Substitutions in a nanobody directed at an acyl carrier protein

The target was an acyl carrier protein from the Bacillus cereus group.

Target sequence: MKSISNINDTIQKFVVEIEPRNQLPLELNSNFIDDLWFDSLSFIALIVSIETEYDIEINPENLVLDEIKTIEDLSILIFNTLKEKE

Starting nanobody, numbered sequentially along the chain: QVQLQESGGGLVQAGGSLRLSCAASGRGFSLLVSGWFRQAPGTEREFVAAITWRGGRTYYADSVKGRFTISIDKAKNTVYLQMNSLKPEDTAVYYCAAYIILSTGPEKEYWGQGTQVTVSS

The two are predicted to dock like this:
Amino acid sequence: MKSISNINDTIQKFVVEIEPRNQLPLELNSNFIDDLWFDSLSFIALIVSIETEYDIEINPENLVLDEIKTIEDLSILIFNTLKEKE
Amino acid sequence: QVQLQESGGGLVQAGGSLRLSCAASGRGFSLLVSGWFRQAPGTEREFVAAITWRGGRTYYADSVKGRFTISIDKAKNTVYLQMNSLKPEDTAVYYCAAYIILSTGPEKEYWGQGTQVTVSS
Repeated sequence: MKSISNINDTIQKFVVEIEPRNQLPLELNSNFIDDLWFDSLSFIALIVSIETEYDIEINPENLVLDEIKTIEDLSILIFNTLKEKE
Repeated sequence: QVQLQESGGGLVQAGGSLRLSCAASGRGFSLLVSGWFRQAPGTEREFVAAITWRGGRTYYADSVKGRFTISIDKAKNTVYLQMNSLKPEDTAVYYCAAYIILSTGPEKEYWGQGTQVTVSS
């Protein structure tokens, strides 16, 4: 079982790879759009990178940008998705 | 390097249809996500649609759901935007964008030059 802390670290790694203006460490309350220079395409790229890393498929109904705004929001979604896979 | 080449824009009457194409060309790359954005004069560029190359999952802005369809042709490295039931509000320059993995580097976002779509009343 991956911990939320490990998931946070993985997300931050991908965020920097996708948008290099960001530098580690990132705050968990950092907003993808407002703070991290993301748009809809880069957010989808982040999701795909995470799905590949964990070999999961995140339910599209859970991927609403108005509801998934921060690194912490995404970490919780991924943690819950991994928990359901078990 | 990798280039995105857009085509298919033009002038069409309200209620009509257009199909935009965006072909990716180059060496040593794989497509991750492709999509379309649009920008009308005096406005910010807005998201229209995206599709993942693995799995073919689609995402749409609320303003285009039910009217626009995004699709891909893996053999041609081409993404399409089928635009039906066009409205004057759809008038904009449409940009193809893609997140691309280079064989020797990190993921990078690439943009096409834009193609004008004009919907007349």

All structures and binding outcomes described here were computed rather than measured.

1. The first candidate was Val33Leu + Tyr99Ile. Val33 in CDR1 had rested against target Leu41, Ile44 and Ala45, while Tyr99 in CDR3 had touched target Ile18, Ser42 and Ala45 and hydrogen-bonded to the Ile18 backbone. The prediction was greatly reduced binding, so the starting design remained the reference. No reliable pose emerged to show which substitution was responsible.

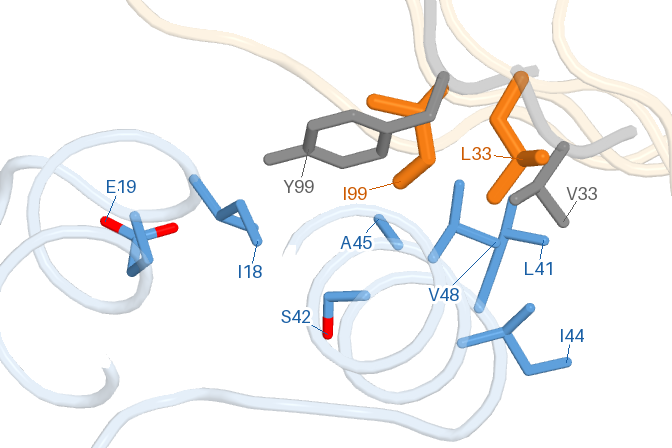
Val33Leu + Tyr99Ile near target Ile18, Leu41 and Ala45, with old side chains gray, new ones orange and target residues blue. The close-ups each come from a single predicted structure, whose polar contacts are dashed; some don't hold up in repeat predictions, and the text doesn't count them.

2. Leu32Gln + Tyr59Trp altered a CDR1 leucine lying on target Ala45 and Val48 and a CDR2 tyrosine lying on target Ile44. The predicted grip was looser than before. The binding geometry was uncertain, but polar glutamine may have suited this nonpolar helical surface less well than leucine.

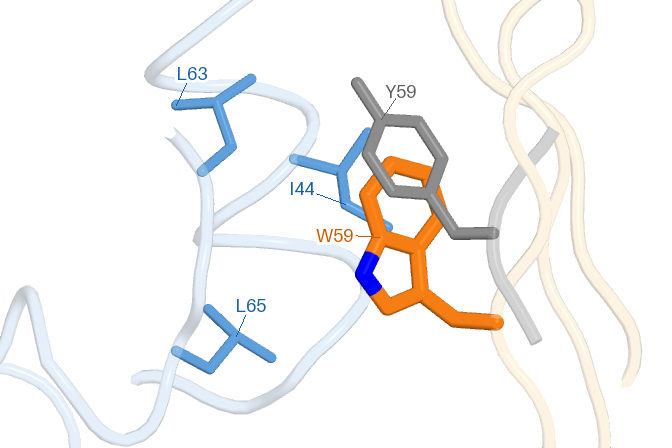
Tyr59Trp near target Ile44, Leu63 and Leu65.

3. In Ala50Leu + Tyr59Thr + Ala98Arg + Tyr99Glu, both alanines had grazed target Leu41, Tyr59 had covered target Ile44, and Tyr99 had met target Ile18, Ser42 and Ala45. The candidate was modelled as a severely compromised binder. It could not be placed reliably, although new charges beside a hydrophobic patch were a plausible cost.

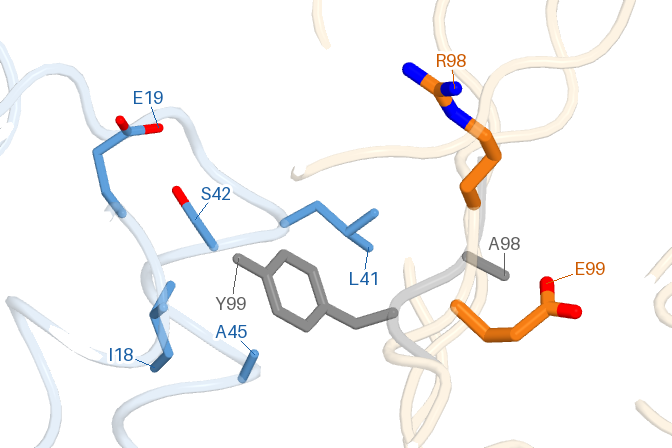
Ala98Arg + Tyr99Glu, laid onto the reference pose, near target Ile18, Leu41 and Ala45.

4. Gly55Arg + Arg57Thr moved an arginine within CDR2. Gly55 had made no steady contact, whereas Arg57 had formed a salt bridge with target Glu51 and touched target Pro60. Against the reference, predicted binding was stronger, and both substitutions were carried forward. Arg55 paired with both Glu51 and Glu57 of the target, while Thr57 preserved the Pro60 contact. The positive charge was probably better placed for this acidic patch.

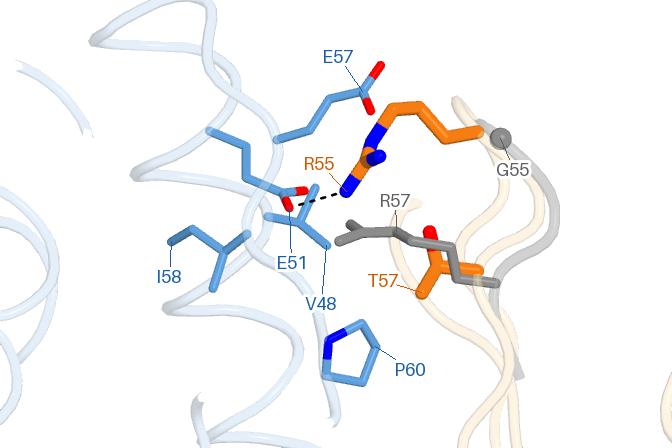
Gly55Arg + Arg57Thr near target Glu51, Glu57 and Pro60.

5. Arg55Lys + Ala98Trp replaced the arginine bridging target Glu51 and Glu57 and an alanine at the edge of target Leu41. It left the predicted hold far looser. Lys55 formed neither salt bridge, only brushing target Ile56 and Glu57, and Trp98 added no packing. Positive charge alone may have been insufficient, though the bulky tryptophan could also have contributed.

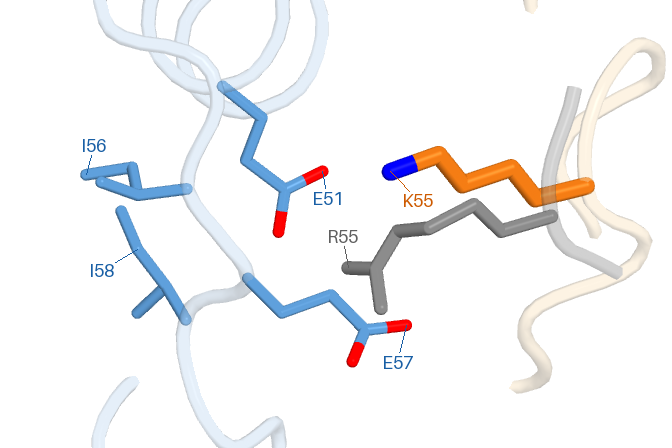
Arg55Lys near target Glu51, Ile56 and Glu57.

6. Arg55Tyr + Ala97Val exchanged the same salt-bridging arginine and another alanine in light contact with target Leu41. The predicted result was reduced binding. Tyr55 lay against target Glu51, Ile56 and Glu57 and hydrogen-bonded to the Ile56 backbone, and Val97 packed against Leu41. Binder Val33 gained target Val48, while binder Leu32 lost target Ala45. The added packing apparently did not repay the lost charge pairing.

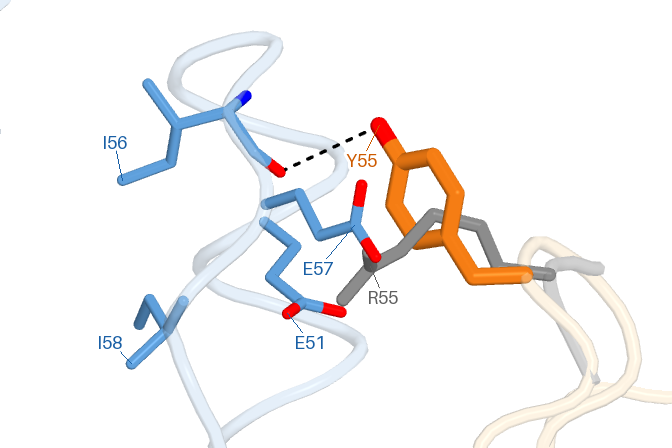
Arg55Tyr beside target Glu51, Ile56 and Glu57.

7. Ser34Ala + Arg55Pro changed a serine that skimmed target Leu41 and, again, the partner of target Glu51 and Glu57. The modelled grip was much looser than before. Ala34 remained marginal and Pro55 made no lasting contact. Proline cannot form salt bridges and may also have distorted the loop.

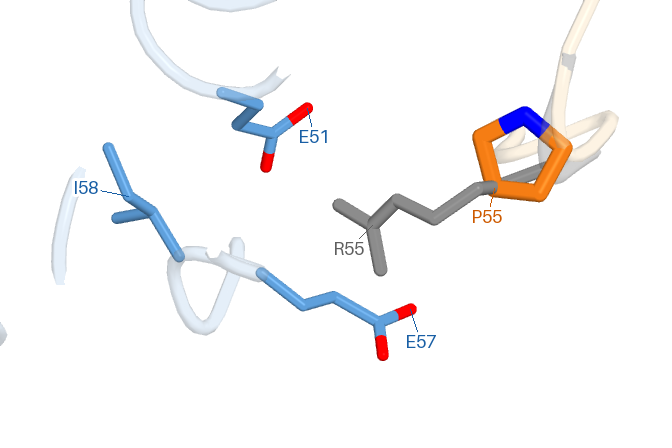
Arg55Pro near target Glu51, Glu57 and Ile58.

8. Thr57Asp + Tyr59Gln + Tyr99Asp + Glu109Asp altered two CDR2 residues on target Pro60 and two CDR3 residues on target Leu41, with Glu109 also close to target Asp39. The candidate behaved, in prediction, as a much poorer binder. No dependable pose was found, but extra negative charge probably suited neither the hydrophobic surface nor its acidic border.

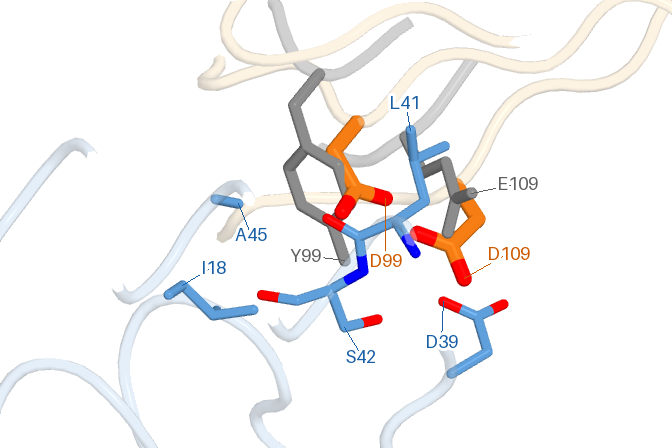
Tyr99Asp + Glu109Asp near target Ile18, Asp39 and Leu41.

9. Glu107Tyr + Glu109Tyr replaced two CDR3 glutamates, the first near target Glu17 and the second near target Asp39 and against Leu41. Compared with the reference, predicted binding was far stronger, and both substitutions were kept. Tyr107 lay on target Glu17 and Ile18 and hydrogen-bonded to Ser49. Tyr109 covered target Asp39 and Leu41 and hydrogen-bonded to that aspartate. Binder Phe37 also reached Asp39, and binder Tyr99 gained a hydrogen bond to target Ser42. Together, the tyrosines appeared to replace charge repulsion with ring packing and hydroxyl hydrogen bonds.

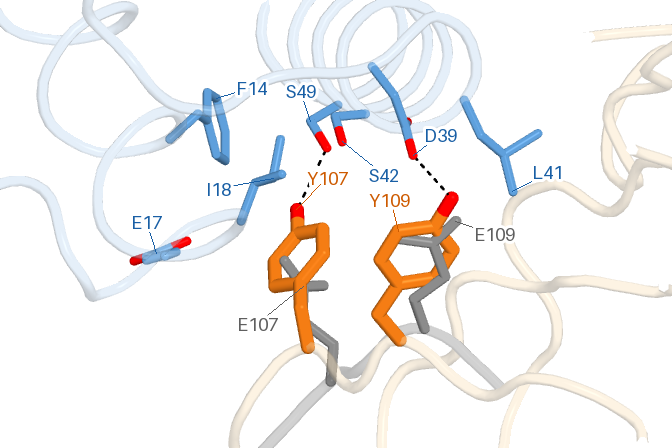
Glu107Tyr + Glu109Tyr near target Glu17, Ile18, Asp39, Leu41 and Ser49.

10. Val33Tyr + Gly35Asn + Tyr99Trp + Tyr109Trp enlarged residues that all bordered target Leu41, the two original tyrosines having also hydrogen-bonded to target Ser42 and Asp39. It left the computed hold much looser. The pose was unresolved, and crowding around Leu41 was one possible cause.

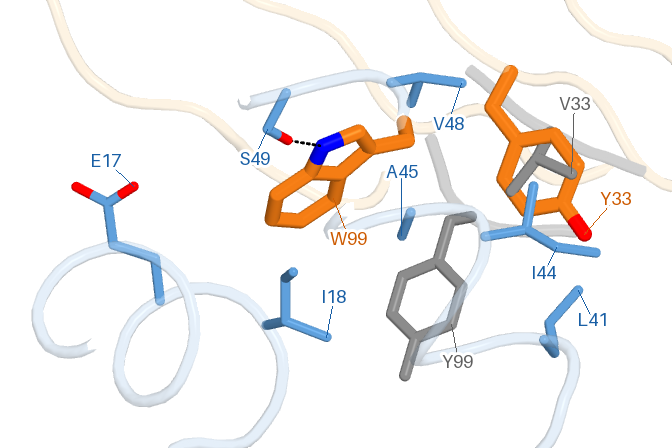
Val33Tyr + Tyr99Trp near target Ile18, Leu41, Ile44 and Ala45.

11. In Thr52Leu + Tyr99Val, binder Thr52 had touched target Val48, and Tyr99 had spanned target Ile18, Leu41, Ser42 and Ala45. The prediction was sharply reduced binding. Leu52 still met Val48, while Val99 kept only Leu41 and Ala45. Binder Tyr109 gained target Ser42, but binder Thr57 lost target Pro60, suggesting that the larger leucine may have displaced CDR2.

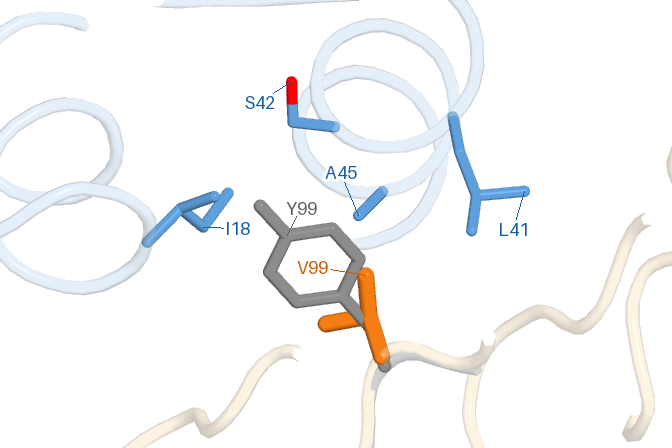
Tyr99Val near target Ile18, Leu41, Ser42 and Ala45.

12. Ser34Thr + Arg54Lys + Tyr99Val + Pro106Ser replaced the same tyrosine in different company. Ser34 and Arg54 had only grazed target Leu41 and target Thr52, respectively, and Pro106 had no steady partner. The predicted grip was tighter than before, and this candidate became the reference. Val99 again met Leu41 and Ala45, the other substitutions added no contacts, and binder Phe47 gained target Ile44. These contacts did not clearly explain the improvement, but the tolerance of valine pointed to Thr52Leu as the likelier liability in the preceding candidate.

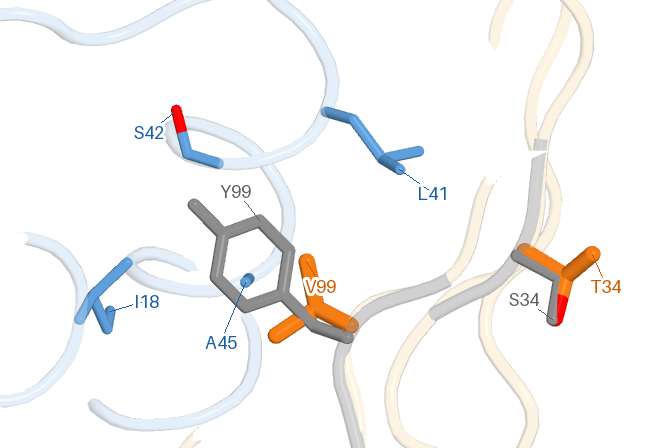
Ser34Thr + Tyr99Val near target Ile18, Leu41 and Ala45.

13. Val33Lys + Gly35Leu + Tyr59Gln + Tyr109Leu changed three neighbours of target Leu41, along with Tyr59, which had covered target Ile44 and Pro60. The candidate was modelled as a greatly weakened binder. It had no trustworthy pose, though burying lysine against a hydrophobic helix and removing two aromatic rings could each have been costly.

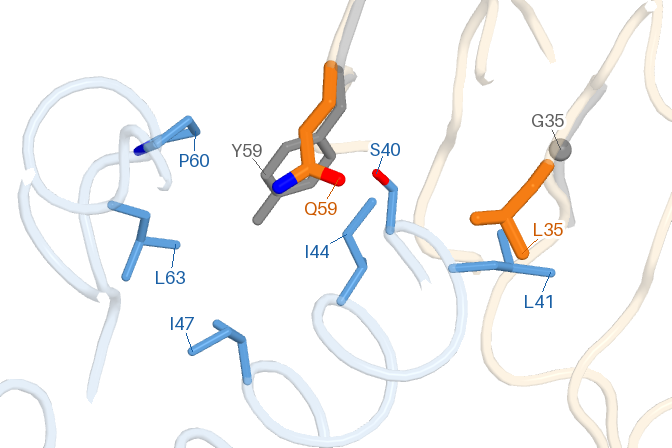
Gly35Leu + Tyr59Gln, laid onto the reference pose, near target Leu41, Ile44 and Pro60.

14. Gly35Asn + Thr58Ser altered a glycine just touching target Leu41 and a threonine without stable target contact. Relative to the reference, predicted binding was far weaker. Asn35 hydrogen-bonded to target Ser40 and pressed on Leu41, and binder Tyr109 gained contacts with target Ile18 and Ser42. However, in the binder framework, Phe37 lost target Asp39 and Leu41, and Phe47 lost target Ile44. The asparagine seemed to make its contacts at the expense of this packing.

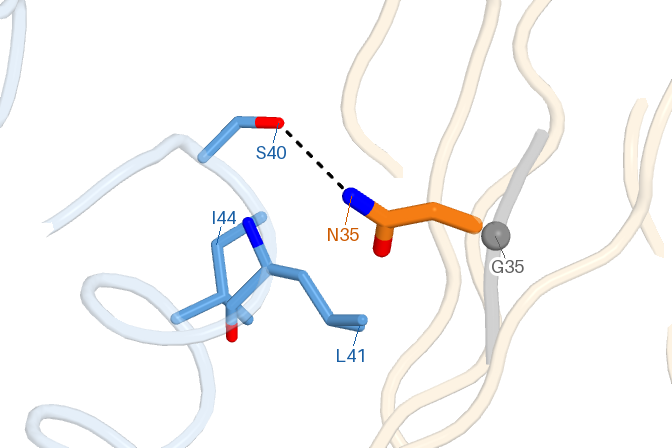
Gly35Asn near target Ser40, Leu41 and Ile44.

15. Leu32Gln + Val33Phe + Arg55Asn + Ala98Met replaced the CDR1 pair lining the target helix from Leu41 to Val48, the arginine paired with target Glu51, and an alanine grazing Leu41. It left the expected hold far looser. No pose was convincing, but a poorer hydrophobic fit and the missing salt bridge were likely contributors.

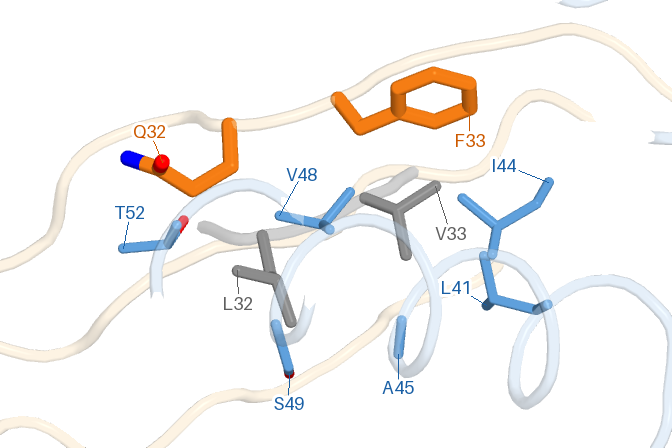
Leu32Gln + Val33Phe near target Leu41, Ile44, Ala45 and Val48.

16. Tyr107Thr + Tyr109Asn exchanged the tyrosines hydrogen-bonded to target Ser49 and Asp39. The computed result was greatly reduced binding. Thr107 touched target Glu17 and hydrogen-bonded to its backbone, Asn109 merely brushed target Ile18, and binder Phe37 lost Asp39. Because both replacements were neutral, the tyrosines probably supplied useful reach and packing beyond relief of repulsion.

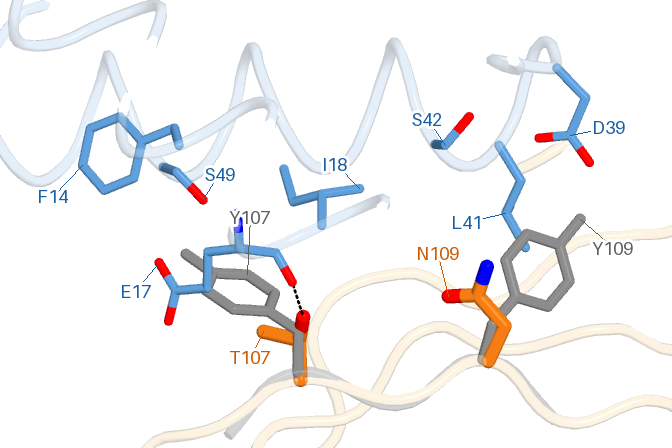
Tyr107Thr + Tyr109Asn near target Glu17, Ile18, Asp39 and Ser49.

17. In Gly35Asp + Tyr107Val, the glycine had bordered target Leu41 and the tyrosine had engaged target Glu17, Ile18 and Ser49. The predicted grip was much looser than before. The pose remained uncertain, but aspartate may have been costly to bury beside Leu41, and valine had no hydroxyl to offer Ser49.

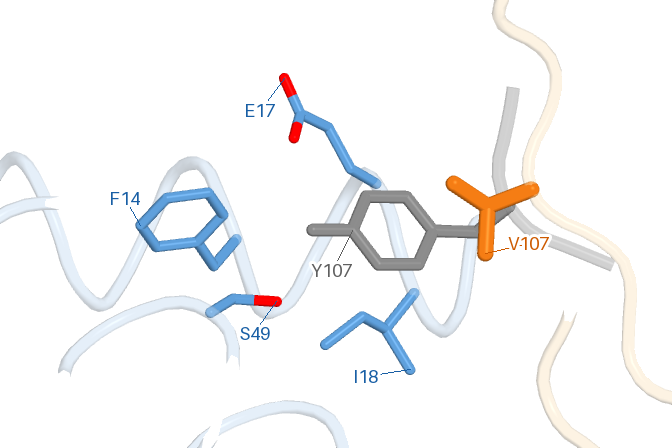
Tyr107Val, laid onto the reference pose, near target Glu17, Ile18 and Ser49.

18. Gly35Ala + Tyr107Asp changed the same glycine beside target Leu41 and the same tyrosine on target Glu17 and Ile18. The candidate was predicted to be a heavily compromised binder. Ala35 and Asp107 made only glancing contacts. Binder Phe37 and Tyr109 both lost their packing against target Asp39, although Tyr109 gained target Ser42. Losing the ring and returning an acid near Glu17 probably mattered, and the alanine may have added crowding.

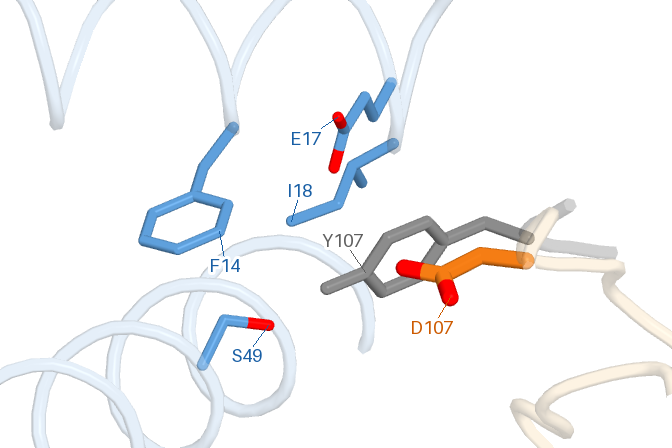
Tyr107Asp near target Phe14, Glu17, Ile18 and Ser49.

The best design overall was candidate 12, which carried Ser34Thr + Arg54Lys + Gly55Arg + Arg57Thr + Tyr99Val + Pro106Ser + Glu107Tyr + Glu109Tyr. It was predicted to bind far better than the starting nanobody, with a confidently modelled interface.

Final sequence: QVQLQESGGGLVQAGGSLRLSCAASGRGFSLLVTGWFRQAPGTEREFVAAITWKRGTTYYADSVKGRFTISIDKAKNTVYLQMNSLKPEDTAVYYCAAVIILSTGSYKYYWGQGTQVTVSS

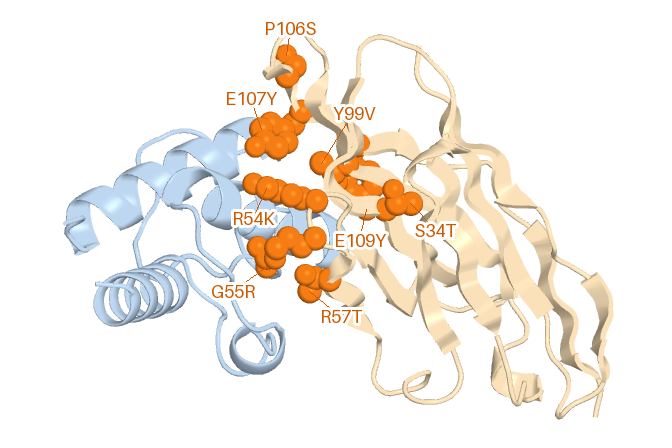
The final complex, with the target pale blue, the binder pale orange and side chains that differ from the start as orange spheres.

The predictions favored a close, largely nonpolar fit over target Leu41, Ile44, Ala45 and Val48. The binder supplied it through modestly sized Leu32, Val33, Thr52 and Val99 and aromatic Phe37, Phe47 and Tyr59, with position 99 also accommodating tyrosine. At the acidic borders, they favored binder Arg55 facing target Glu51 and Glu57, with binder Thr57 on target Pro60, and tyrosines at binder positions 107 and 109 that could both pack and hydrogen-bond. They disfavored candidates that put acids near target Glu17 or Asp39, replaced Arg55 or either of those tyrosines, or added bulk or charge at binder positions 33, 35 and 98 around target Leu41. Because every candidate combined substitutions, these preferences for individual positions remained inferences.